Engineer: The target is a DUF3850 domain-containing protein from Eubacteriales, possibly one domain of it: MKLHELKILPKFYEKVTSGEKRFEIRKDDRHFKVGDLIRLSEFDNDYTGRDCLFEIIYKLDGGNYGLEKGYCILSIKPYRTDTYLGLTR

The starting antibody Fv, numbered sequentially along each chain: VH: QVQLVESGGGVVQPGRSLRLSCAASGFTVSSYNMHWVRQAPGKGLEWVAIITFVEAKKYYADSVKGRFTISRDNSKNTLHLQMNSLRAEDTAIYYCARETNLVIRGTTAYMIDVWGQGTTVTVSS VL: QSVLTQPPSVSEAPRQRVTISCSGSSSNSRHVSLNWYQQFPGKAPKLLIYYYDNRPSGVSDRFSGSKSGTSASLAISGLQSEDEAYYYCAAIHSIEGYVVFGGGTKLTVL

The two are predicted to dock like this:
């Protein structure tokens, strides 16, 4: 398991944290793997101070379906540690 | 029921070593960032070290860097602190602590949510 | 590198309200998670407020937190003798992998 640090524009940050956008399209220059974590950090000329953790649950490699070779589509879900043990319902 | 129990404290001379252990129950140690935090007599809390669940990365306070080593034993579900070249200023109660996270208002927030009761280390001639 | 400054002590009469400040260094665009801990003498710290203003289950609504700029505050209303304890703010720098504790504040109920 690795943690990948990625920047994301504010408009897409809102969509991934709301659950409307559940994927990322990225150049596969980091060897993304299912089970790895992504920290998506909101960035607009500088870091805004917001970031969220996501888990890669599926990877579609480029070269098919109109996706350029060397790119990938990552299905992601919000990552959480176990919240039942201390803090909220 | 989530619990942390520290052991291995004692009285030792300066320059000697101690190894602290922390037994975790009710959760898997390797799924959480784990910390050591200490408190000298009559003083405040001082962060000592972290081991991250992702990649088992280790970070230390400057005051202990190069002398202390944090580790975990996943088969025994335990956290450890190897303390070498002990000094009088290392005298403290040592707490094992679990870090968790939640998404709050569109961001991941982090907090230490579980503490052990501590184990006392006294470094004295 | 960050420093969290708290008053060493605060005092107030029963049933009154007290605030404890926590002042950081200059602002930073990277994420910092600030939390509050209550510690009775001889006991381990207990999470009191998480991420500035959220209460864990089981913590009285007499405790509240707030943020203003680079500062945070813990407020305790309806003071009771059992609120006498040490209170610490703590900042988790999750990207850099370290934690900073404030110096702690001793609360005395007069």
């Amino acid at each position: 398991m690795k943690l990948h640090e990625l920047k994301i524009l504010p408009k897409f940050y809102e969509k991934v944290t709301s659950g409307e956008k559940r994927f990322e399209i990225r150049k596969d220059d980091r060897h993304f793997k299912v089970g790895d974590l992504i920290r998506l950090s909101e960035f607009d000329n500088d870091y805004t101070g917001r970031d969220c953790l996501f888990e890669i649950i599926y990877k579609l490699d480029g070269g098919n379906y109109g996706l350029e070779k060397g790119y990938c589509i990552l299905s992601i879900k919000p990552y959480r540690t176990d919240t039942y043990l201390g803090l909220t319902r | 029921q989530v619990q942390l129990v520290e052991s291995g404290g004692g009285v030792v001379q300066p320059g000697r070593s101690l190894r602290l252990s922390c037994a975790a129950s009710g959760f898997t140690v390797s799924s959480y960032n784990m910390h050591w935090v200490r408190q000298a007599p009559g003083k405040g809390l001082e962060w000592v070290a972290i081991i991250t669940f992702v990649e088992a990365k280790k970070y230390y306070a400057d005051s202990v860097k190069g002398r202390f080593t944090i580790s975990r034993d996943n088969s025994k579900n335990t956290l450890h602190l190897q303390m070498n070249s002990l000094r009088a200023e290392d005298t403290a109660i040592y707490y094992c602590a679990r870090e968790t996270n939640l998404v709050i208002r569109g961001t991941t927030a982090y907090m230490i949510d579980v503490w052990g009761q501590g184990t006392t280390v006294t470094v004295s001639s | 590198q960050s420093v969290l400054t708290q008053p060493p002590s605060v005092s107030e009469a029963p049933r009154q309200r007290v605030t404890i400040s926590c002042s950081g260094s200059s602002s930073n665009s990277r994420h910092v998670s600030l939390n509050w801990y209550q510690q009775f003498p001889g006991k381990a710290p207990k999470l009191l407020i998480y991420y500035y203003d959220n209460r864990p289950s089981g913590v009285s609504d007499r405790f509240s937190g707030s943020k203003s700029g680079t500062s945070a505050s813990l407020a305790i209303s309806g003071l009771q003798s059992e609120d006498e304890a040490y209170y610490y703010c703590a900042a988790i720098h999750s990207i850099e992998g370290y934690v900073v504790f404030g110096g702690g504040t001793k609360l005395t109920v007069l």

Analyst: All structures and binding changes here are computed predictions, not measurements.

Engineer: What happens with VH S31->W + F53->K? S31 grazes target Y79 and T81, while F53 packs against target M1, L37 and Y79.

Analyst: Predicted binding is much weaker, with no reliable pose. Lysine probably suits that hydrophobic patch poorly, though tryptophan's bulk could also interfere.

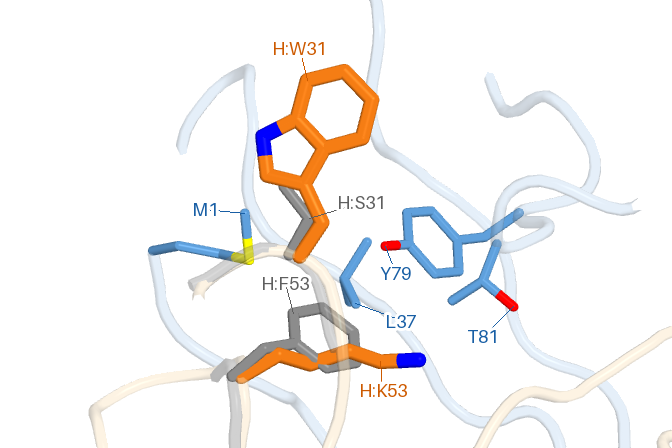
VH S31->W + F53->K overlaid on the earlier pose near target M1, L37, Y79 and T81, with old side chains gray, new ones orange and target residues blue. Dashes in these pictures mark polar contacts in a single prediction; the text counts only contacts that most of the models share.

Engineer: And VH D113->M + VL I95->Q? D113 rests on target L87, and I95 on target R39.

Analyst: Predicted binding holds steady. Methionine covers target L85 and L87, and glutamine hydrogen-bonds to target S41. Lost VH contacts elsewhere may offset these gains.

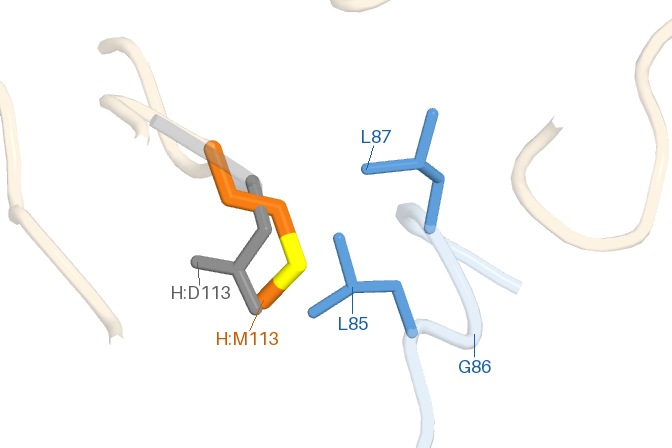
VH D113->M beside target L85, G86 and L87.

Engineer: Next is VH F53->A + Y110->F. F53 has its hydrophobic patch, and Y110 lies against target L53.

Analyst: This candidate has far weaker predicted binding. F110 keeps its contact, but A53 loses the patch, making the missing ring the likelier cause.

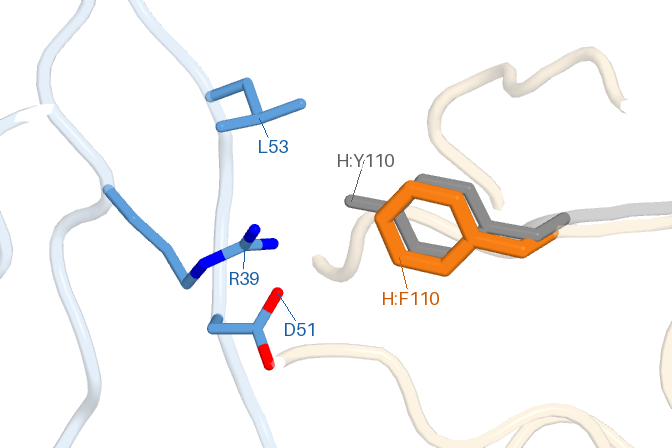
VH Y110->F with target R39, D51 and L53.

Engineer: What about VL R30->T + I95->P, whose original side chains meet target Y47 and R39, respectively?

Analyst: Predicted binding weakens. Threonine still meets Y47, but proline only brushes target E5 and R39. Reduced packing or a stiffer loop may contribute.

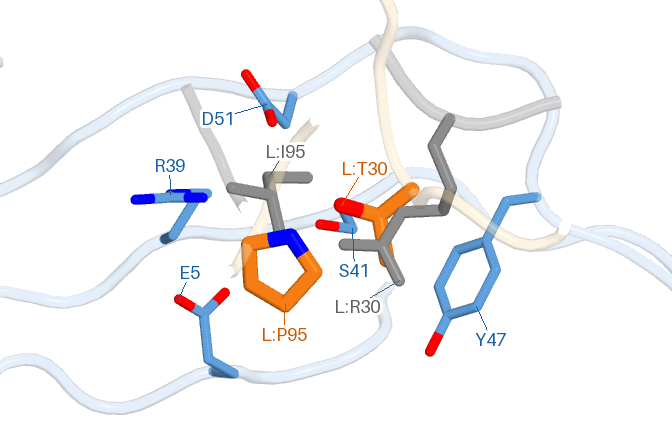
VL R30->T + I95->P near target E5, R39, S41, Y47 and D51.

Engineer: Consider VH N101->S + VL P56->A. N101 hydrogen-bonds to target T81 through both backbone and side chain, and P56 touches target L87.

Analyst: Predicted binding is much weaker, and the pose is uncertain. Both side chains shrink, so either could fall short of its partner.

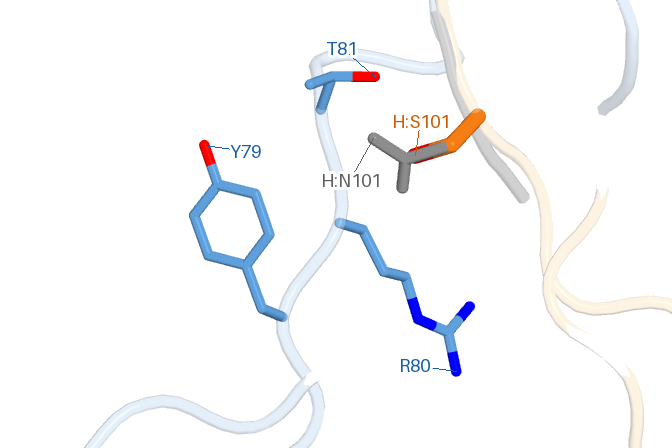
VH N101->S overlaid on the earlier pose near target Y79, R80 and T81.

Engineer: How about VH T107->Y + VL Y50->F? T107 hydrogen-bonds to target D51's backbone, and framework residue Y50 contacts target L87.

Analyst: The result is far weaker predicted binding, without a dependable pose. Tyrosine may not fit where threonine does, but the VL swap's share is unknown.

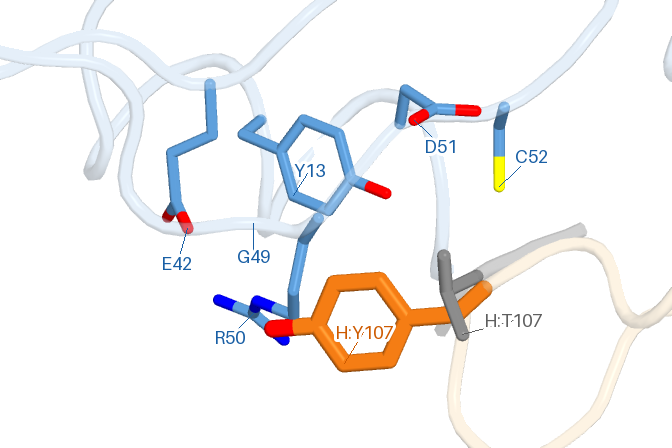
VH T107->Y overlaid on the earlier pose near target Y13, R50, D51 and C52.

Engineer: Take VH F27->I + V54->M. F27 has no lasting target contact, while V54 sits against target M1, K2 and L3.

Analyst: Again predicted binding is much weaker, with no convincing placement. Methionine might crowd the target's N-terminus, or F27 might support CDR-H1's shape.

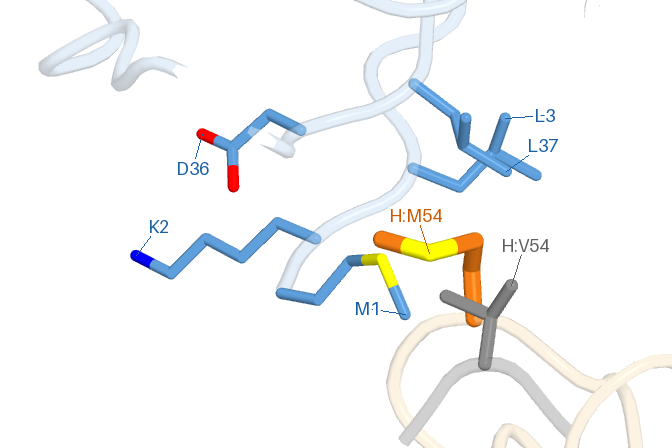
VH V54->M near target M1, K2, L3, D36 and L37.

Engineer: And VH L102->I + VL S29->D? L102 contacts target L87, and S29 skims the target loop from D46 to G49.

Analyst: Predicted binding becomes far weaker, leaving the pose unresolved. Aspartate could repel target D46, and isoleucine's branching could disturb CDR-H3.

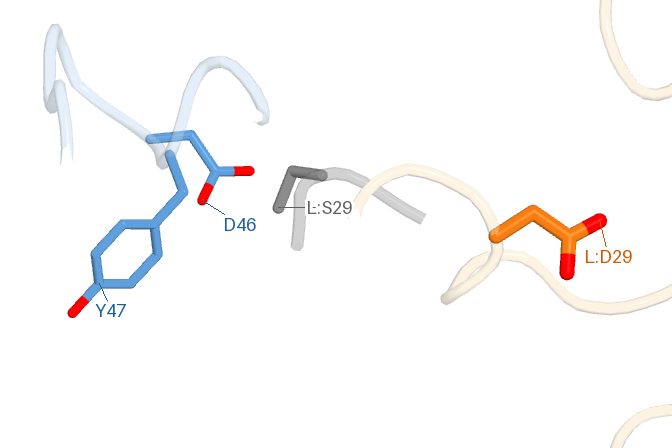
VL S29->D overlaid on the earlier pose near target D46 and Y47.

Engineer: What of VH G26->E + G106->A? G26 makes no regular contact, and G106's backbone hydrogen-bonds to target Y13.

Analyst: There is little change in predicted binding. E26 stays clear, while A106 keeps the bond and touches target T17, suggesting room for a side chain. VH T107 loses its bond to target D51.

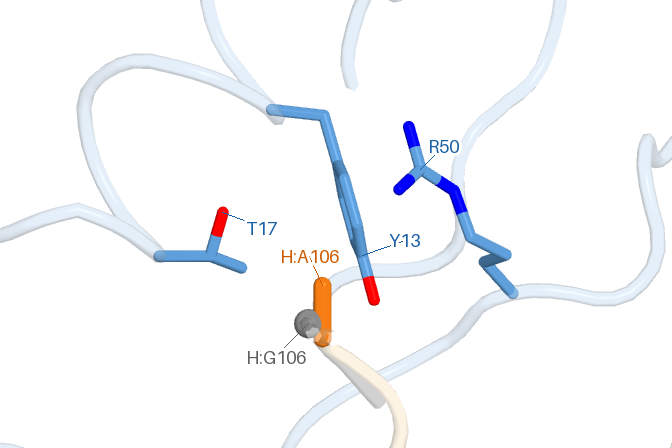
VH G106->A beside target Y13, T17 and R50.

Engineer: Now VH N101->R + Y110->R, replacing the partners of target T81 and L53.

Analyst: Much weaker binding is predicted, and no trustworthy pose emerges. Long, charged arginines may suit neither N101's close hydrogen bonding nor Y110's hydrophobic contact.

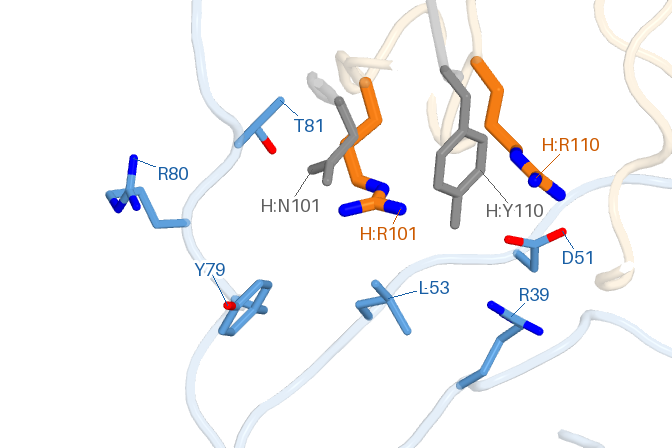
VH N101->R + Y110->R near target R39, D51, L53 and Y79 to T81.

Engineer: What does VH R98->N + G106->E do? R98 grazes target L85, and G106 has its backbone bond to target Y13.

Analyst: It makes predicted binding far weaker, with no settled pose. Glutamate would lie near target E14, so repulsion is plausible.

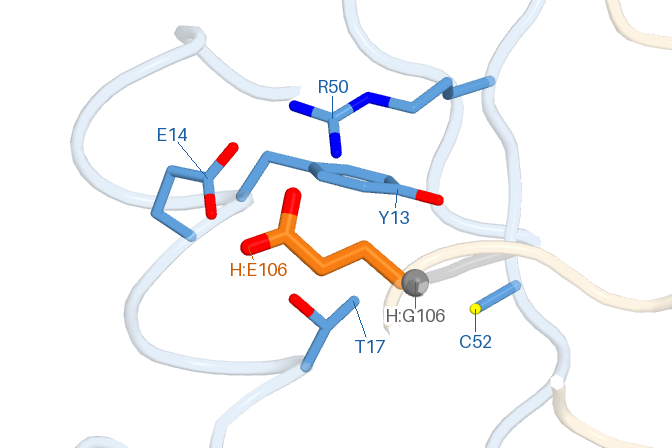
VH G106->E overlaid on the earlier pose near target Y13, E14, T17 and R50.

Engineer: And VH G106->Q + Y110->N, at the contacts with target Y13 and L53?

Analyst: Predicted binding is weaker. Glutamine adds hydrogen bonds to target E14, T17 and R50, but N110 leaves L53, and VH L102 and M111 leave target L87. The lost packing probably outweighs the new bonds.

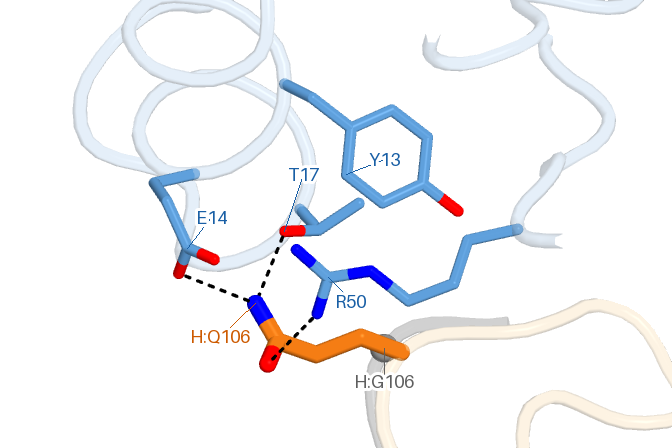
VH G106->Q among target Y13, E14, T17 and R50.

Engineer: Next comes VH G106->R + VL I95->N, where the originals contact target Y13 and R39.

Analyst: Predicted binding is about the same. Arginine keeps the Y13 bond, forms a salt bridge with target E14 and packs against target T17 and S18. Asparagine hardly reaches R39, perhaps cancelling a gain.

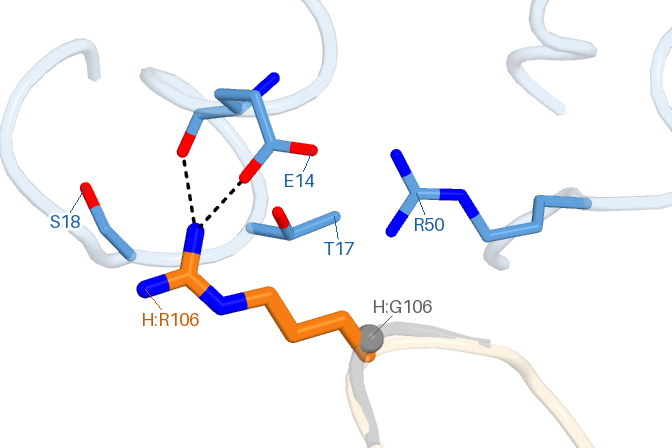
VH G106->R with target E14, T17, S18 and R50.

Engineer: What about VH R98->N + G106->R? R98 only skims target L85, and G106 bonds to target Y13.

Analyst: Predicted binding is stronger, making this the best design so far, and both swaps carry forward. R106 pairs with target E14 and hydrogen-bonds to target T17. N98 grazes target Y84, which VH Y32 and T100 now engage. The glutamate candidate differs only at VH 106, so arginine is clearly preferred there, probably for its charge. N98's own contribution remains unclear.

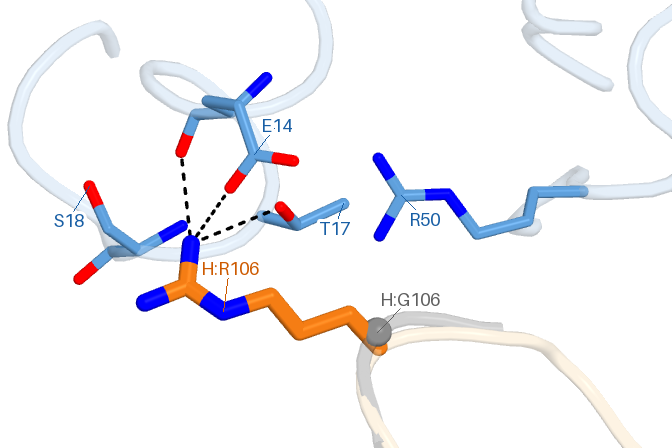
VH G106->R beside target E14, T17, S18 and R50.

Engineer: On that background, how does VH F27->I + VL S94->D fare? F27 lightly touches target Y84, and S94 target R39.

Analyst: Predicted binding is much weaker. I27 loses contact, and D94 sits close to target D51, suggesting repulsion. Both candidates with I27 fare poorly, so that swap may matter too.

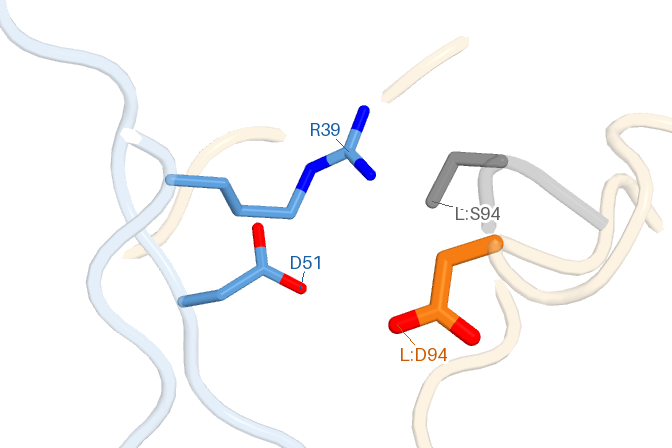
VL S94->D near target R39 and D51.

Engineer: And VH T100->G + T108->M? T100 packs against target T83 and Y84. T108 pairs backbones with target D51, and both touches target L53 and hydrogen-bonds to its backbone.

Analyst: Stronger binding is predicted, so both swaps join the best design so far. Methionine gives up the L53 bond but keeps the packing and backbone pairing, while glycine just brushes T83. The pose shifts: VH V2 and F27 meet target L85, and VH S31 bonds to target R80. Glycine may allow this rearrangement, though neither swap is isolated.

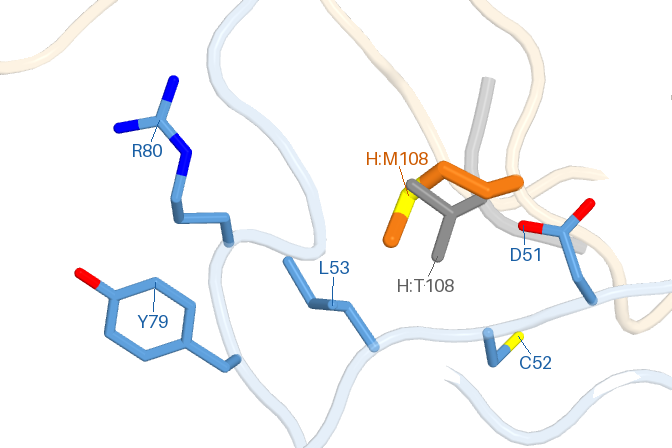
VH T108->M near target D51, C52, L53, Y79 and R80.

Engineer: What about VH R106->N + VL S94->N? R106 bonds to target Y13, bridges to E14 and lies against T17 and S18. S94 grazes target R39 and D51.

Analyst: That gives far weaker predicted binding. N106 keeps Y13 and T17 but loses E14 and S18. N94 bonds to D51, while VL I95 leaves R39. The missing salt bridge is a likely cause, though the VL swap may contribute.

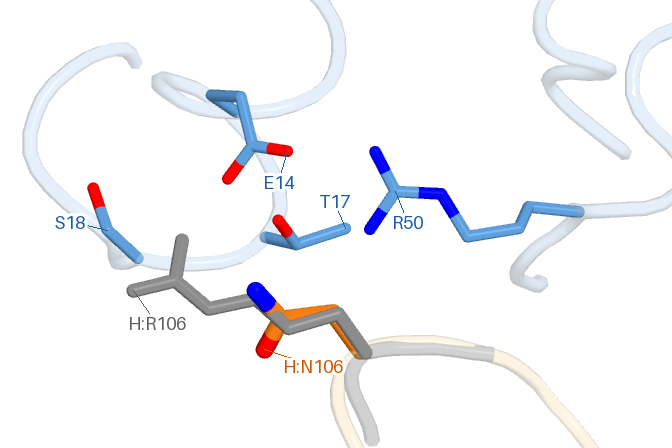
VH R106->N with target E14, T17, S18 and R50.

Engineer: Which design is best overall?

Analyst: The one with VH R98->N + T100->G + G106->R + T108->M, whose modelled interface is confident and whose predicted binding is much stronger than the start's: VH: QVQLVESGGGVVQPGRSLRLSCAASGFTVSSYNMHWVRQAPGKGLEWVAIITFVEAKKYYADSVKGRFTISRDNSKNTLHLQMNSLRAEDTAIYYCANEGNLVIRRTMAYMIDVWGQGTTVTVSS VL: QSVLTQPPSVSEAPRQRVTISCSGSSSNSRHVSLNWYQQFPGKAPKLLIYYYDNRPSGVSDRFSGSKSGTSASLAISGLQSEDEAYYYCAAIHSIEGYVVFGGGTKLTVL

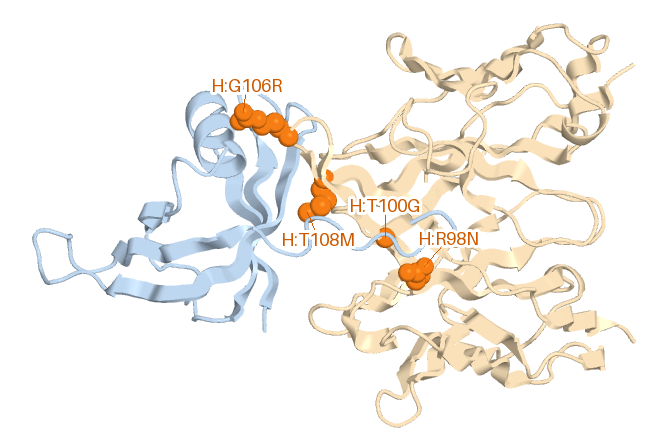
The final complex, with the target pale blue, the binder pale orange and changed side chains as orange spheres.

Engineer: What does this target want from a binder?

Analyst: The predictions favor a long, positive side chain at VH 106, reaching target E14, T17 and S18. Nearby, VH 108 pairs backbones with target D51 and covers target L53, with methionine in the best design. That design combines it with glycine at VH 100 and asparagine at VH 98.

They also favor keeping an aromatic VH 53 against target L37 and Y79, a compact VH V54 at the target's N-terminus, and VH N101 hydrogen-bonding to target R80 and T83. Retaining threonine at VH 107, a ring at VH 27 and 110, and VL I95 against target R39 looks prudent.

The predictions argue against acidic side chains near target E14, D46 or D51, and against trading hydrophobic packing for extra hydrogen bonds. Because the swaps come in pairs, most of these single-position preferences remain inferences.